Student: The target is a transcriptional antiterminator from Chitinibacteraceae, possibly just one domain: MTDYSPISCELHDYLEIACMHRYPLLVERREAPDCLGVALDVFGRHGGEYLRLSTRDGVLDVRLDNLVAITPTEEQARFGRVEYRI

The starting binder is a nanobody: QVQLVESGGGSVQAGGSLRLSCAASGNTSLIITMGWFRQAPGKEREGVAALTIIFDITYYADSVKGRFTVSLDNAKNTVYLQMNSLKPEDTALYYCAAERVEKDREKGKVKPKRYWGQGTQVTVSA

Structure prediction before any mutation:
């Protein structure tokens, strides 16, 4: 059954908030290790949408359908762990 | 687990310099902060200098600003403390610390866990 998810708009908003505040995120990914990065940008590119992170190993672009969850690491962040339903 | 191994401590006369090193090993991929604490006899452990790895932001205690410099060799997971213009008041056991992000399953939040080295003694003679 195909889900029409209103969460996709809400989930996009969390990414935009993280980018606006430059939150450091714990990013859980499908079939990849968790990583830490500062949210820099959310953008569209031919074939998908991406979250750009500044990590200790350089800039990393994570396609949004590969996100499992994001969690700001700062206690005063405006939101906690957000799950992505893909 | 993260293991931290300090080196570079020793004795020096006032006005001298020392460089401390701390190599991190184990599960280091989620370390967000590395830094140095010290504890003199009869005193509480105090923060000396720290560096946030992702933001490249440094912190220094007021008592060491301008004399101590913290730096990171990211490829080696090694943090350094360059200590110049040493004073007898800097005599202490110096500890390396790292904070690693860990998930808090109860609240859907992350909580840093702090890991400590064994300490290295710095002694500054008048």
């Amino acid at each position: 059954m195909t889900d029409y998810s209103p969460i996709s708009c809400e989930l996009h908003d969390y990414l935009e908030i993280a980018c606006m505040h430059r939150y450091p995120l714990l990013v859980e990914r499908r079939e990849a290790p968790d990583c830490l990065g500062v949210a820099l940008d959310v953008f569209g590119r031919h074939g998908g949408e991406y979250l750009r992170l500044s990590t200790r190993d350089g800039v990393l672009d994570v396609r949004l359908d590969n996100l499992v969850a994001i969690t700001p690491t700062e206690e005063q962040a405006r939101f906690g762990r957000v799950e992505y339903r893909i | 687990q993260v293991q931290l191994v300090e080196s570079g401590g020793g004795s020096v006369q006032a006005g001298g310099s020392l460089r401390l090193s701390c190599a991190a090993s184990g599960n280091t991929s989620l370390i967000i902060t590395m830094g140095w604490f010290r504890q003199a006899p009869g005193k509480e452990r105090e923060g000396v200098a720290a560096l946030t790895i992702i933001f490249d932001i440094t912190y220094y205690a007021d008592s060491v600003k301008g004399r101590f410099t913290v730096s990171l060799d990211n490829a080696k997971n090694t943090v350094y403390l360059q200590m110049n213009s040493l004073k007898p008041e800097d005599t202490a056991l110096y500890y390396c610390a790292a904070e690693r992000v860990e998930k808090d399953r109860e609240k859907g939040k992350v909580k840093p866990k702090r890991y400590w080295g064994q300490g290295t003694q710095v002694t500054v003679s008048a």

How does it sit?

Tutor: Structures and binding effects here are all predictions, not measurements. Numbering runs sequentially along each chain, without an antibody scheme. The binder's Leu30, Ile54, Phe55, Val101 and Val110 cover target strand residues including Pro24, Leu26, Leu36, Val38 and Thr71. Its Thr28, Asn74 and Asn77 hydrogen-bond to target Arg56, Lys103 pairs with target Asp34, and Gly108 bonds backbone to backbone with target Arg81.

Student: What does I54Q/V110E do to the binder?

Tutor: It ranks far worse, with no reliable pose. Ile54 in CDR2 normally meets target Leu36 and Val38, and Val110 in CDR3 meets target Leu26, Thr71 and Thr73. Burying polar groups there is probably costly, though either edit could be responsible.

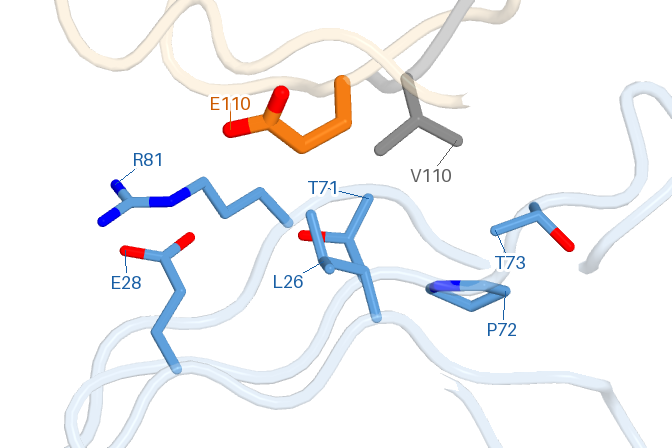
V110E near target Leu26, Thr71 and Thr73, with the old side chain gray, the new one orange and target residues blue. Dashes in these pictures mark polar contacts in a single prediction; some don't hold up in repeat predictions, and the text doesn't count them.

Student: And L30R/F55Y?

Tutor: This mutant comes out far behind in the prediction, also without a dependable pose. Leu30 in CDR1 rests on target Leu26, Cys35 and Leu36, plausibly poor surroundings for a charge. Tyrosine adds a hydroxyl where Phe55 meets target Pro24 and Val38.

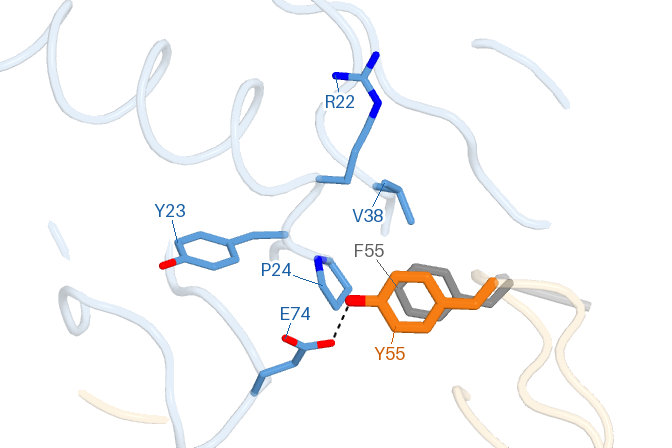
F55Y near target Pro24 and Val38.

Student: What about I32L/I54L?

Tutor: It ranks better and becomes the baseline. Ile32 only grazes target Leu36 and Thr73, whereas Leu32 settles against them. Leu54 keeps target Leu36 and Val38 and adds Gly37 and Thr55. Moving the branch point outward seems to improve the fit without changing the chemistry.

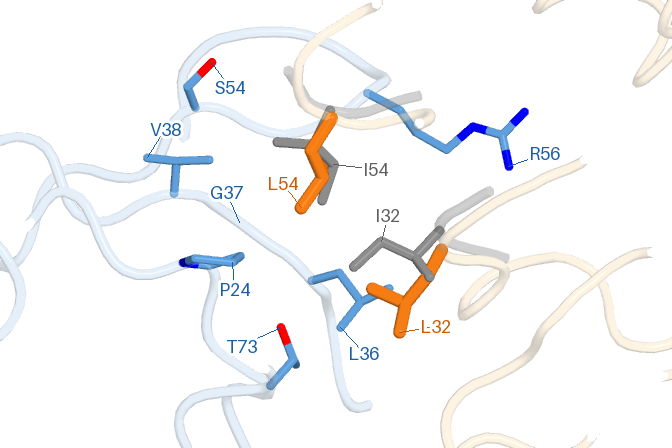
I32L and I54L beside target Leu36, Gly37, Val38 and Thr73.

Student: How does F55Y/V101L fare?

Tutor: It is computed to be unfavorable. Tyr55 keeps phenylalanine's contacts and hydrogen-bonds to the backbone of target Arg22. But position 101 in CDR3 trades target Leu26 and Leu36 for Thr73, and Gly108 loses its backbone bond. Those losses may outweigh the gain.

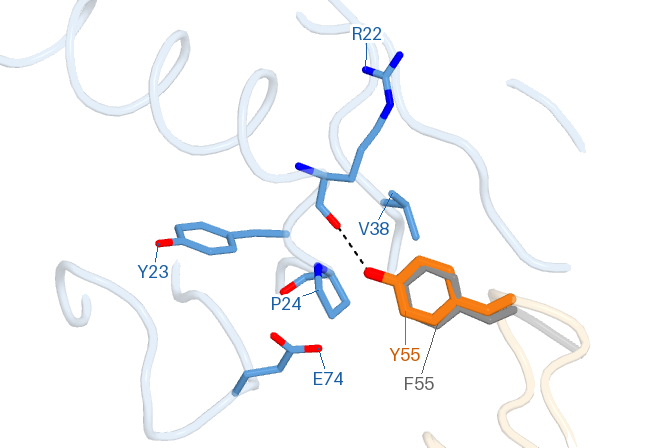
F55Y with target Arg22, Pro24 and Val38.

Student: Suppose we take L30R/L54W.

Tutor: That is predicted to destabilize the complex greatly, and no credible pose emerges. Both leucines sit against target Leu36; one gives way to a charge, the other to a bulky ring that may not fit.

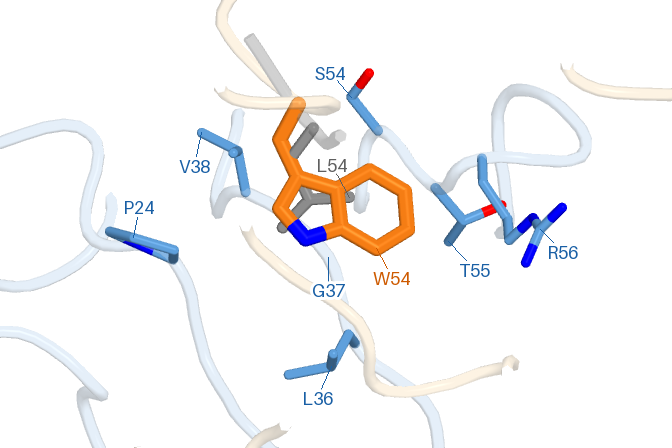
L54W beside target Leu36, Gly37, Val38 and Thr55.

Student: And F55L/K109R?

Tutor: It comes out ahead in the prediction, so both edits join the baseline. Leu55 still covers target Pro24 and Val38. In CDR3, Lys109 merely brushes target Thr71, while Arg109 hydrogen-bonds to the backbone of target Glu75, as suits a guanidinium group. That may contribute, although Lys103 loses contact with target Glu28.

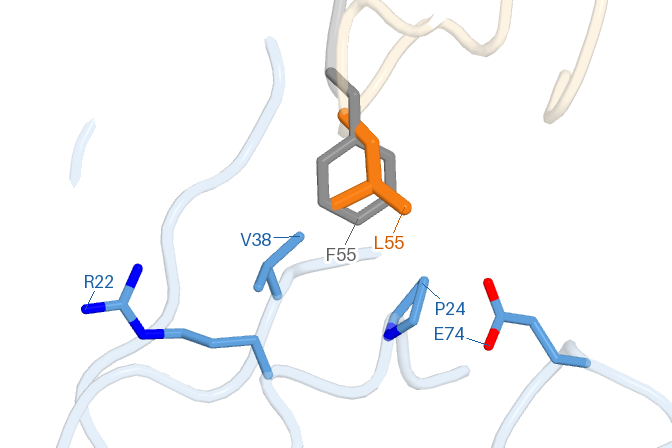
F55L near target Pro24 and Val38.

Student: What happens with T28D/L54N?

Tutor: The mutant ranks far worse. Asp28 loses threonine's backbone bond to target Arg56, despite their opposite charges. Asn54 retains only target Thr55, and Leu32 leaves target Thr73. An amide seems a poor cover for the nonpolar strand.

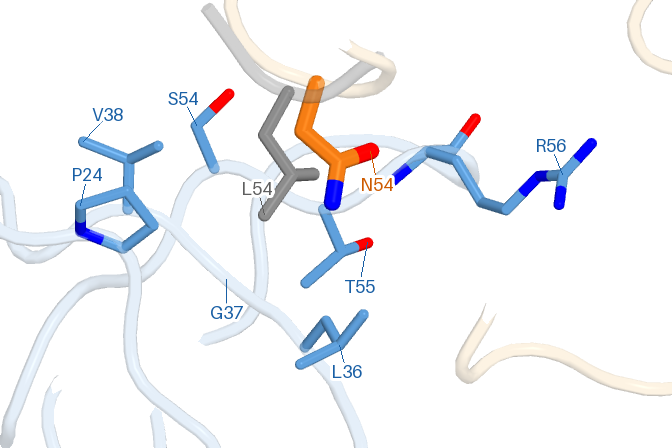
L54N near target Leu36, Val38 and Thr55.

Student: And L54N/K103Y?

Tutor: It is computed to be strongly unfavorable, with no trustworthy pose. Besides replacing Leu54 again, it removes the CDR3 lysine that touches target Leu26 and forms a salt bridge with target Asp34. Tyrosine cannot supply that charge.

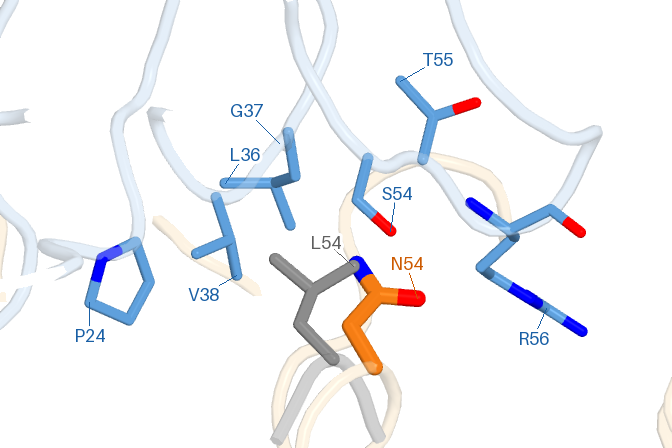
L54N with target Leu36, Gly37 and Val38.

Student: How about L54M/V101F?

Tutor: It falls far behind in the prediction. Met54 keeps leucine's partners. Phe101 retains target Leu26 but exchanges Leu36 for Thr73, which the binder's Val110 loses, while Lys103 regains target Glu28. Crowding is possible, but these contacts hardly explain so large a drop.

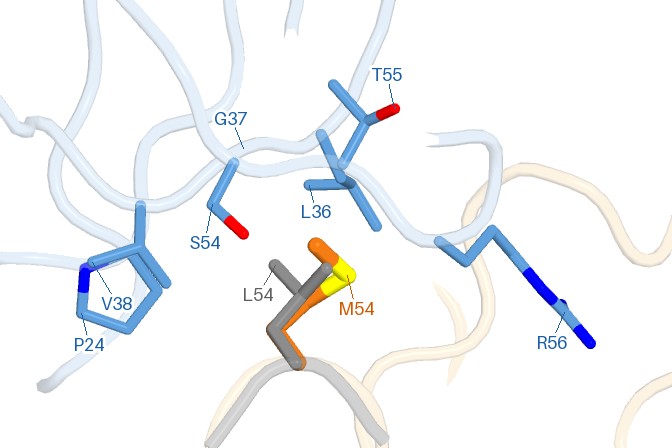
L54M beside target Leu36, Gly37, Val38 and Thr55.

Student: What does L30K/L32M do?

Tutor: It is predicted to destabilize the complex substantially. Lys30 gains a salt bridge with target Asp34 but abandons Leu26, Cys35 and Leu36. Met32 keeps target Thr73 and loses Leu36. An ion pair apparently cannot repay that much lost nonpolar contact.

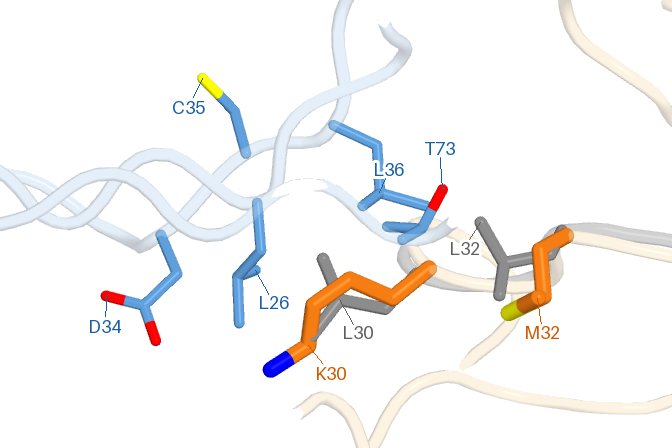
L30K and L32M around target Asp34, Leu36 and Thr73.

Student: And L55I/V101I?

Tutor: That ranks worse. Ile101 keeps valine's contacts with target Leu26 and Leu36, but Ile55 only skims target Pro24, Val38 and Glu74. Branching near the backbone may shorten its reach, though the edits cannot be separated.

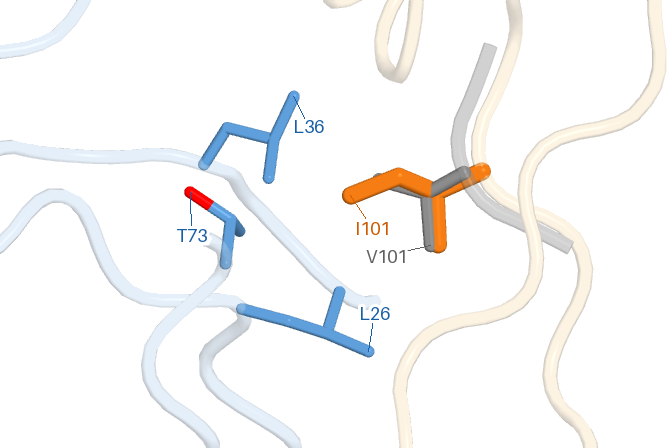
V101I near target Leu26 and Leu36.

Student: What about S29A/L54R?

Tutor: It is computed to be highly unfavorable. Ala29 in CDR1, like serine, scarcely meets target Leu36. Arg54 leaves leucine's site to touch target Pro24, bond to the Arg22 backbone and pair with Glu74, while Val101 loses target Leu26. Again, new polar bonds seem not to compensate.

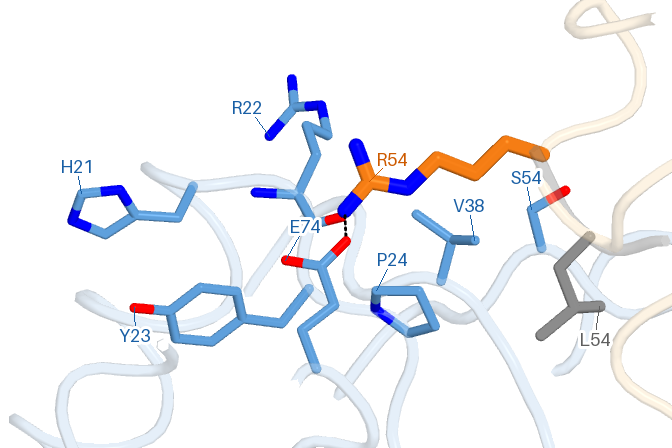
L54R with target Arg22, Pro24 and Glu74.

Student: How does L30W/G108Q compare?

Tutor: It comes out behind in the prediction. Trp30 keeps target Leu26 and Leu36 but swaps Cys35 for Asp34, and Val101 loses target Leu26, perhaps displaced by the ring. Gln108 preserves the backbone bond to target Arg81, and the binder gains contacts with target Arg56.

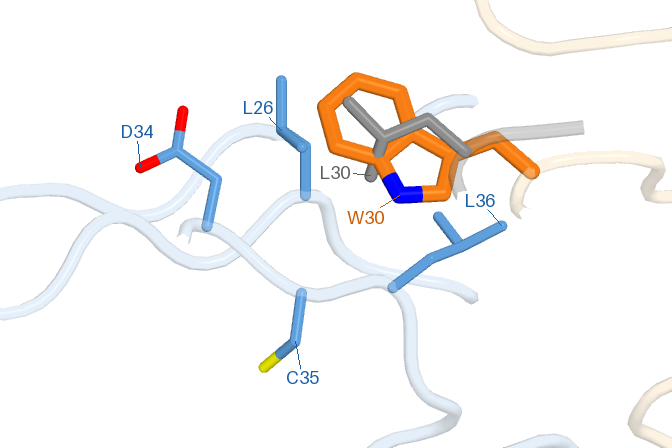
L30W beside target Leu26, Asp34, Cys35 and Leu36.

Student: And S29P/L55E?

Tutor: It ranks about the same, so the baseline stays. Pro29 remains marginal, brushing target Leu36 and Arg56. Glu55 gives up target Pro24 and Val38 and approaches the like-charged Glu74. The contacts don't explain this tolerance; position 55 may matter less than 54.

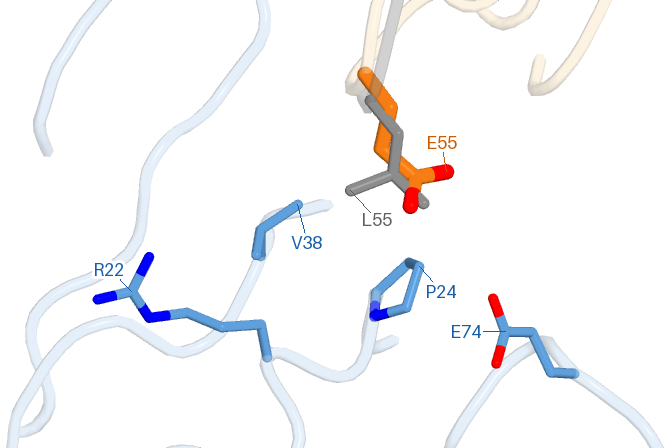
L55E near target Pro24, Val38 and Glu74.

Student: What comes of I31Y/L32V?

Tutor: This mutant ranks far worse. Tyr31 in CDR1 is, like isoleucine, only loosely engaged. Val32 loses target Thr73 and just grazes Leu36, while Leu30 loses target Cys35. Valine is probably too short here.

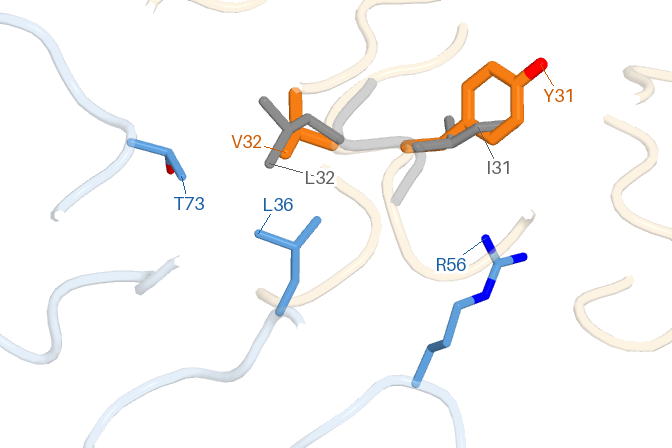
I31Y and L32V near target Leu36, Arg56 and Thr73.

Student: And L54F/G108Q?

Tutor: It is predicted to destabilize the complex. Phe54 adds target Pro24 and Arg56 but loses Gly37, and Gln108 keeps its backbone bond. A wider reach need not mean a closer fit, though glutamine, present in an earlier unfavorable mutant too, could also cost something.

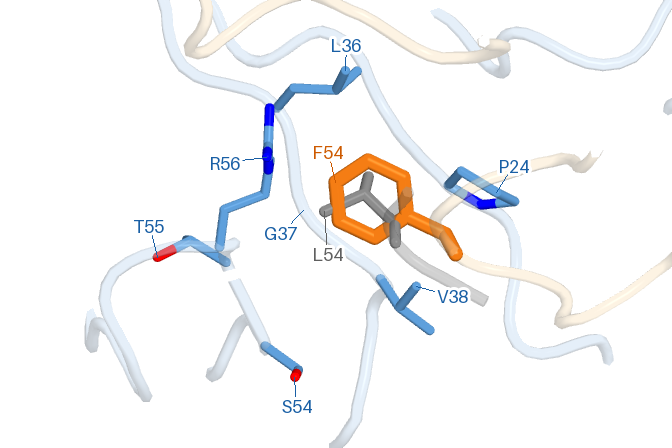
L54F among target Pro24, Leu36, Val38, Thr55 and Arg56.

Student: What about R105F/V110L?

Tutor: It is computed to be favorable and becomes the baseline. Arg105 in CDR3 has no lasting partner, whereas Phe105 lies against target Thr71 and Arg81. Leu110 adds target Leu26 to valine's current partners, Thr71 and Thr73. Arg109 also bonds to the backbone of target Ala77, and Leu30 and Lys103 reach target Asp34 and Glu28, respectively. Together, the edits seem to seat CDR3 more snugly.

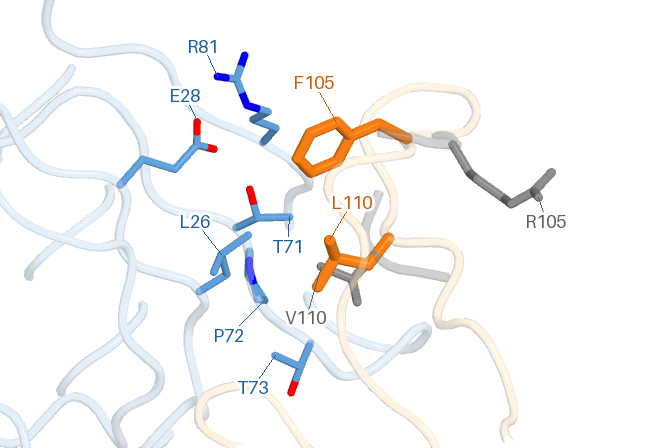
R105F and V110L with target Leu26, Thr71, Thr73 and Arg81.

Student: How does L32R/L55F do?

Tutor: It ranks worse. Phe55 regains target Val38, which Leu55 no longer reaches in this baseline. Arg32 bonds to the backbone of target Thr73 but surrenders leucine's packing against Leu36 and Thr73, plausibly the greater effect.

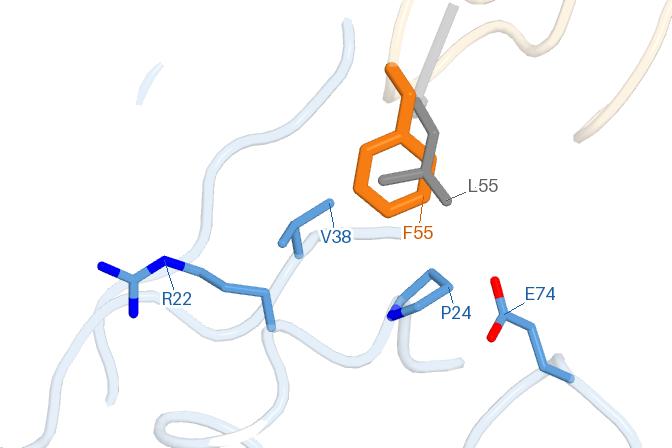
L55F near target Pro24 and Val38.

Student: And G108Y/R109E?

Tutor: It comes out behind in the prediction. Neither new residue holds onto the target. Gly108's bond to target Arg81 disappears, as do Arg109's bonds to the backbone of target Glu75, Ala77 and Phe79, and Phe105 loses its partners. Glutamate cannot donate those hydrogen bonds, which may loosen the loop.

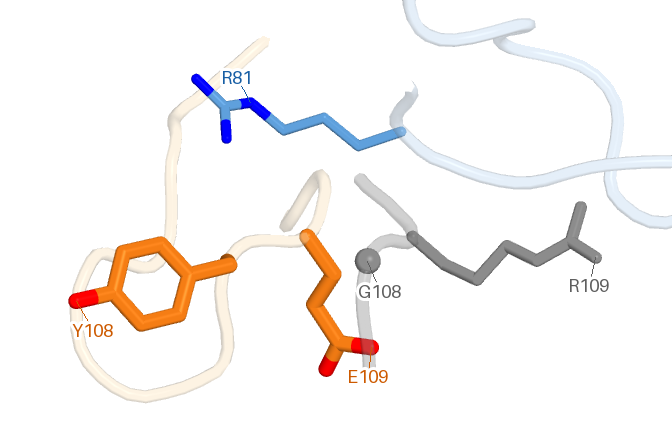
G108Y and R109E near target Arg81, with the old binder laid onto the new pose.

Student: Which design is best overall?

Tutor: The one carrying I32L/I54L/F55L/R105F/K109R/V110L. It ranks far better than the start, with a confidently predicted interface: QVQLVESGGGSVQAGGSLRLSCAASGNTSLILTMGWFRQAPGKEREGVAALTILLDITYYADSVKGRFTVSLDNAKNTVYLQMNSLKPEDTALYYCAAERVEKDFEKGRLKPKRYWGQGTQVTVSA

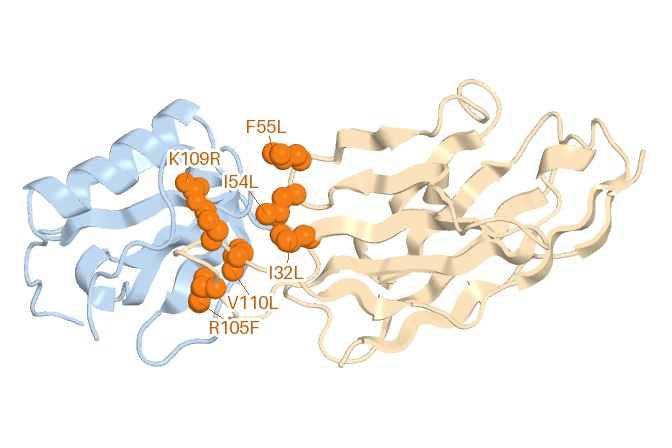
The final complex, with the target pale blue, the binder pale orange and changed side chains as orange spheres.

Student: So what does this target want?

Tutor: The predictions favor medium-sized nonpolar side chains over its strands: leucines at binder positions 30, 32 and 54 around target Leu36, with Val101 and Leu110 meeting target Leu26. Position 55 appears more forgiving.

Around that core, they favor Phe105 against target Thr71 and Arg81, Lys103 pairing with target Glu28 and Asp34, and Arg109 bonding to the target's loop backbone. They also favor keeping Gly108's backbone bond and the hydrogen bonds from Thr28, Asn74 and Asn77 to target Arg56.

Since edits come in pairs, individual preferences are inferences. Still, the predictions argue against charges at 30, 32 and 54, polar side chains at 54, bulky rings at 30, 54 and 101, and trading nonpolar packing for a salt bridge.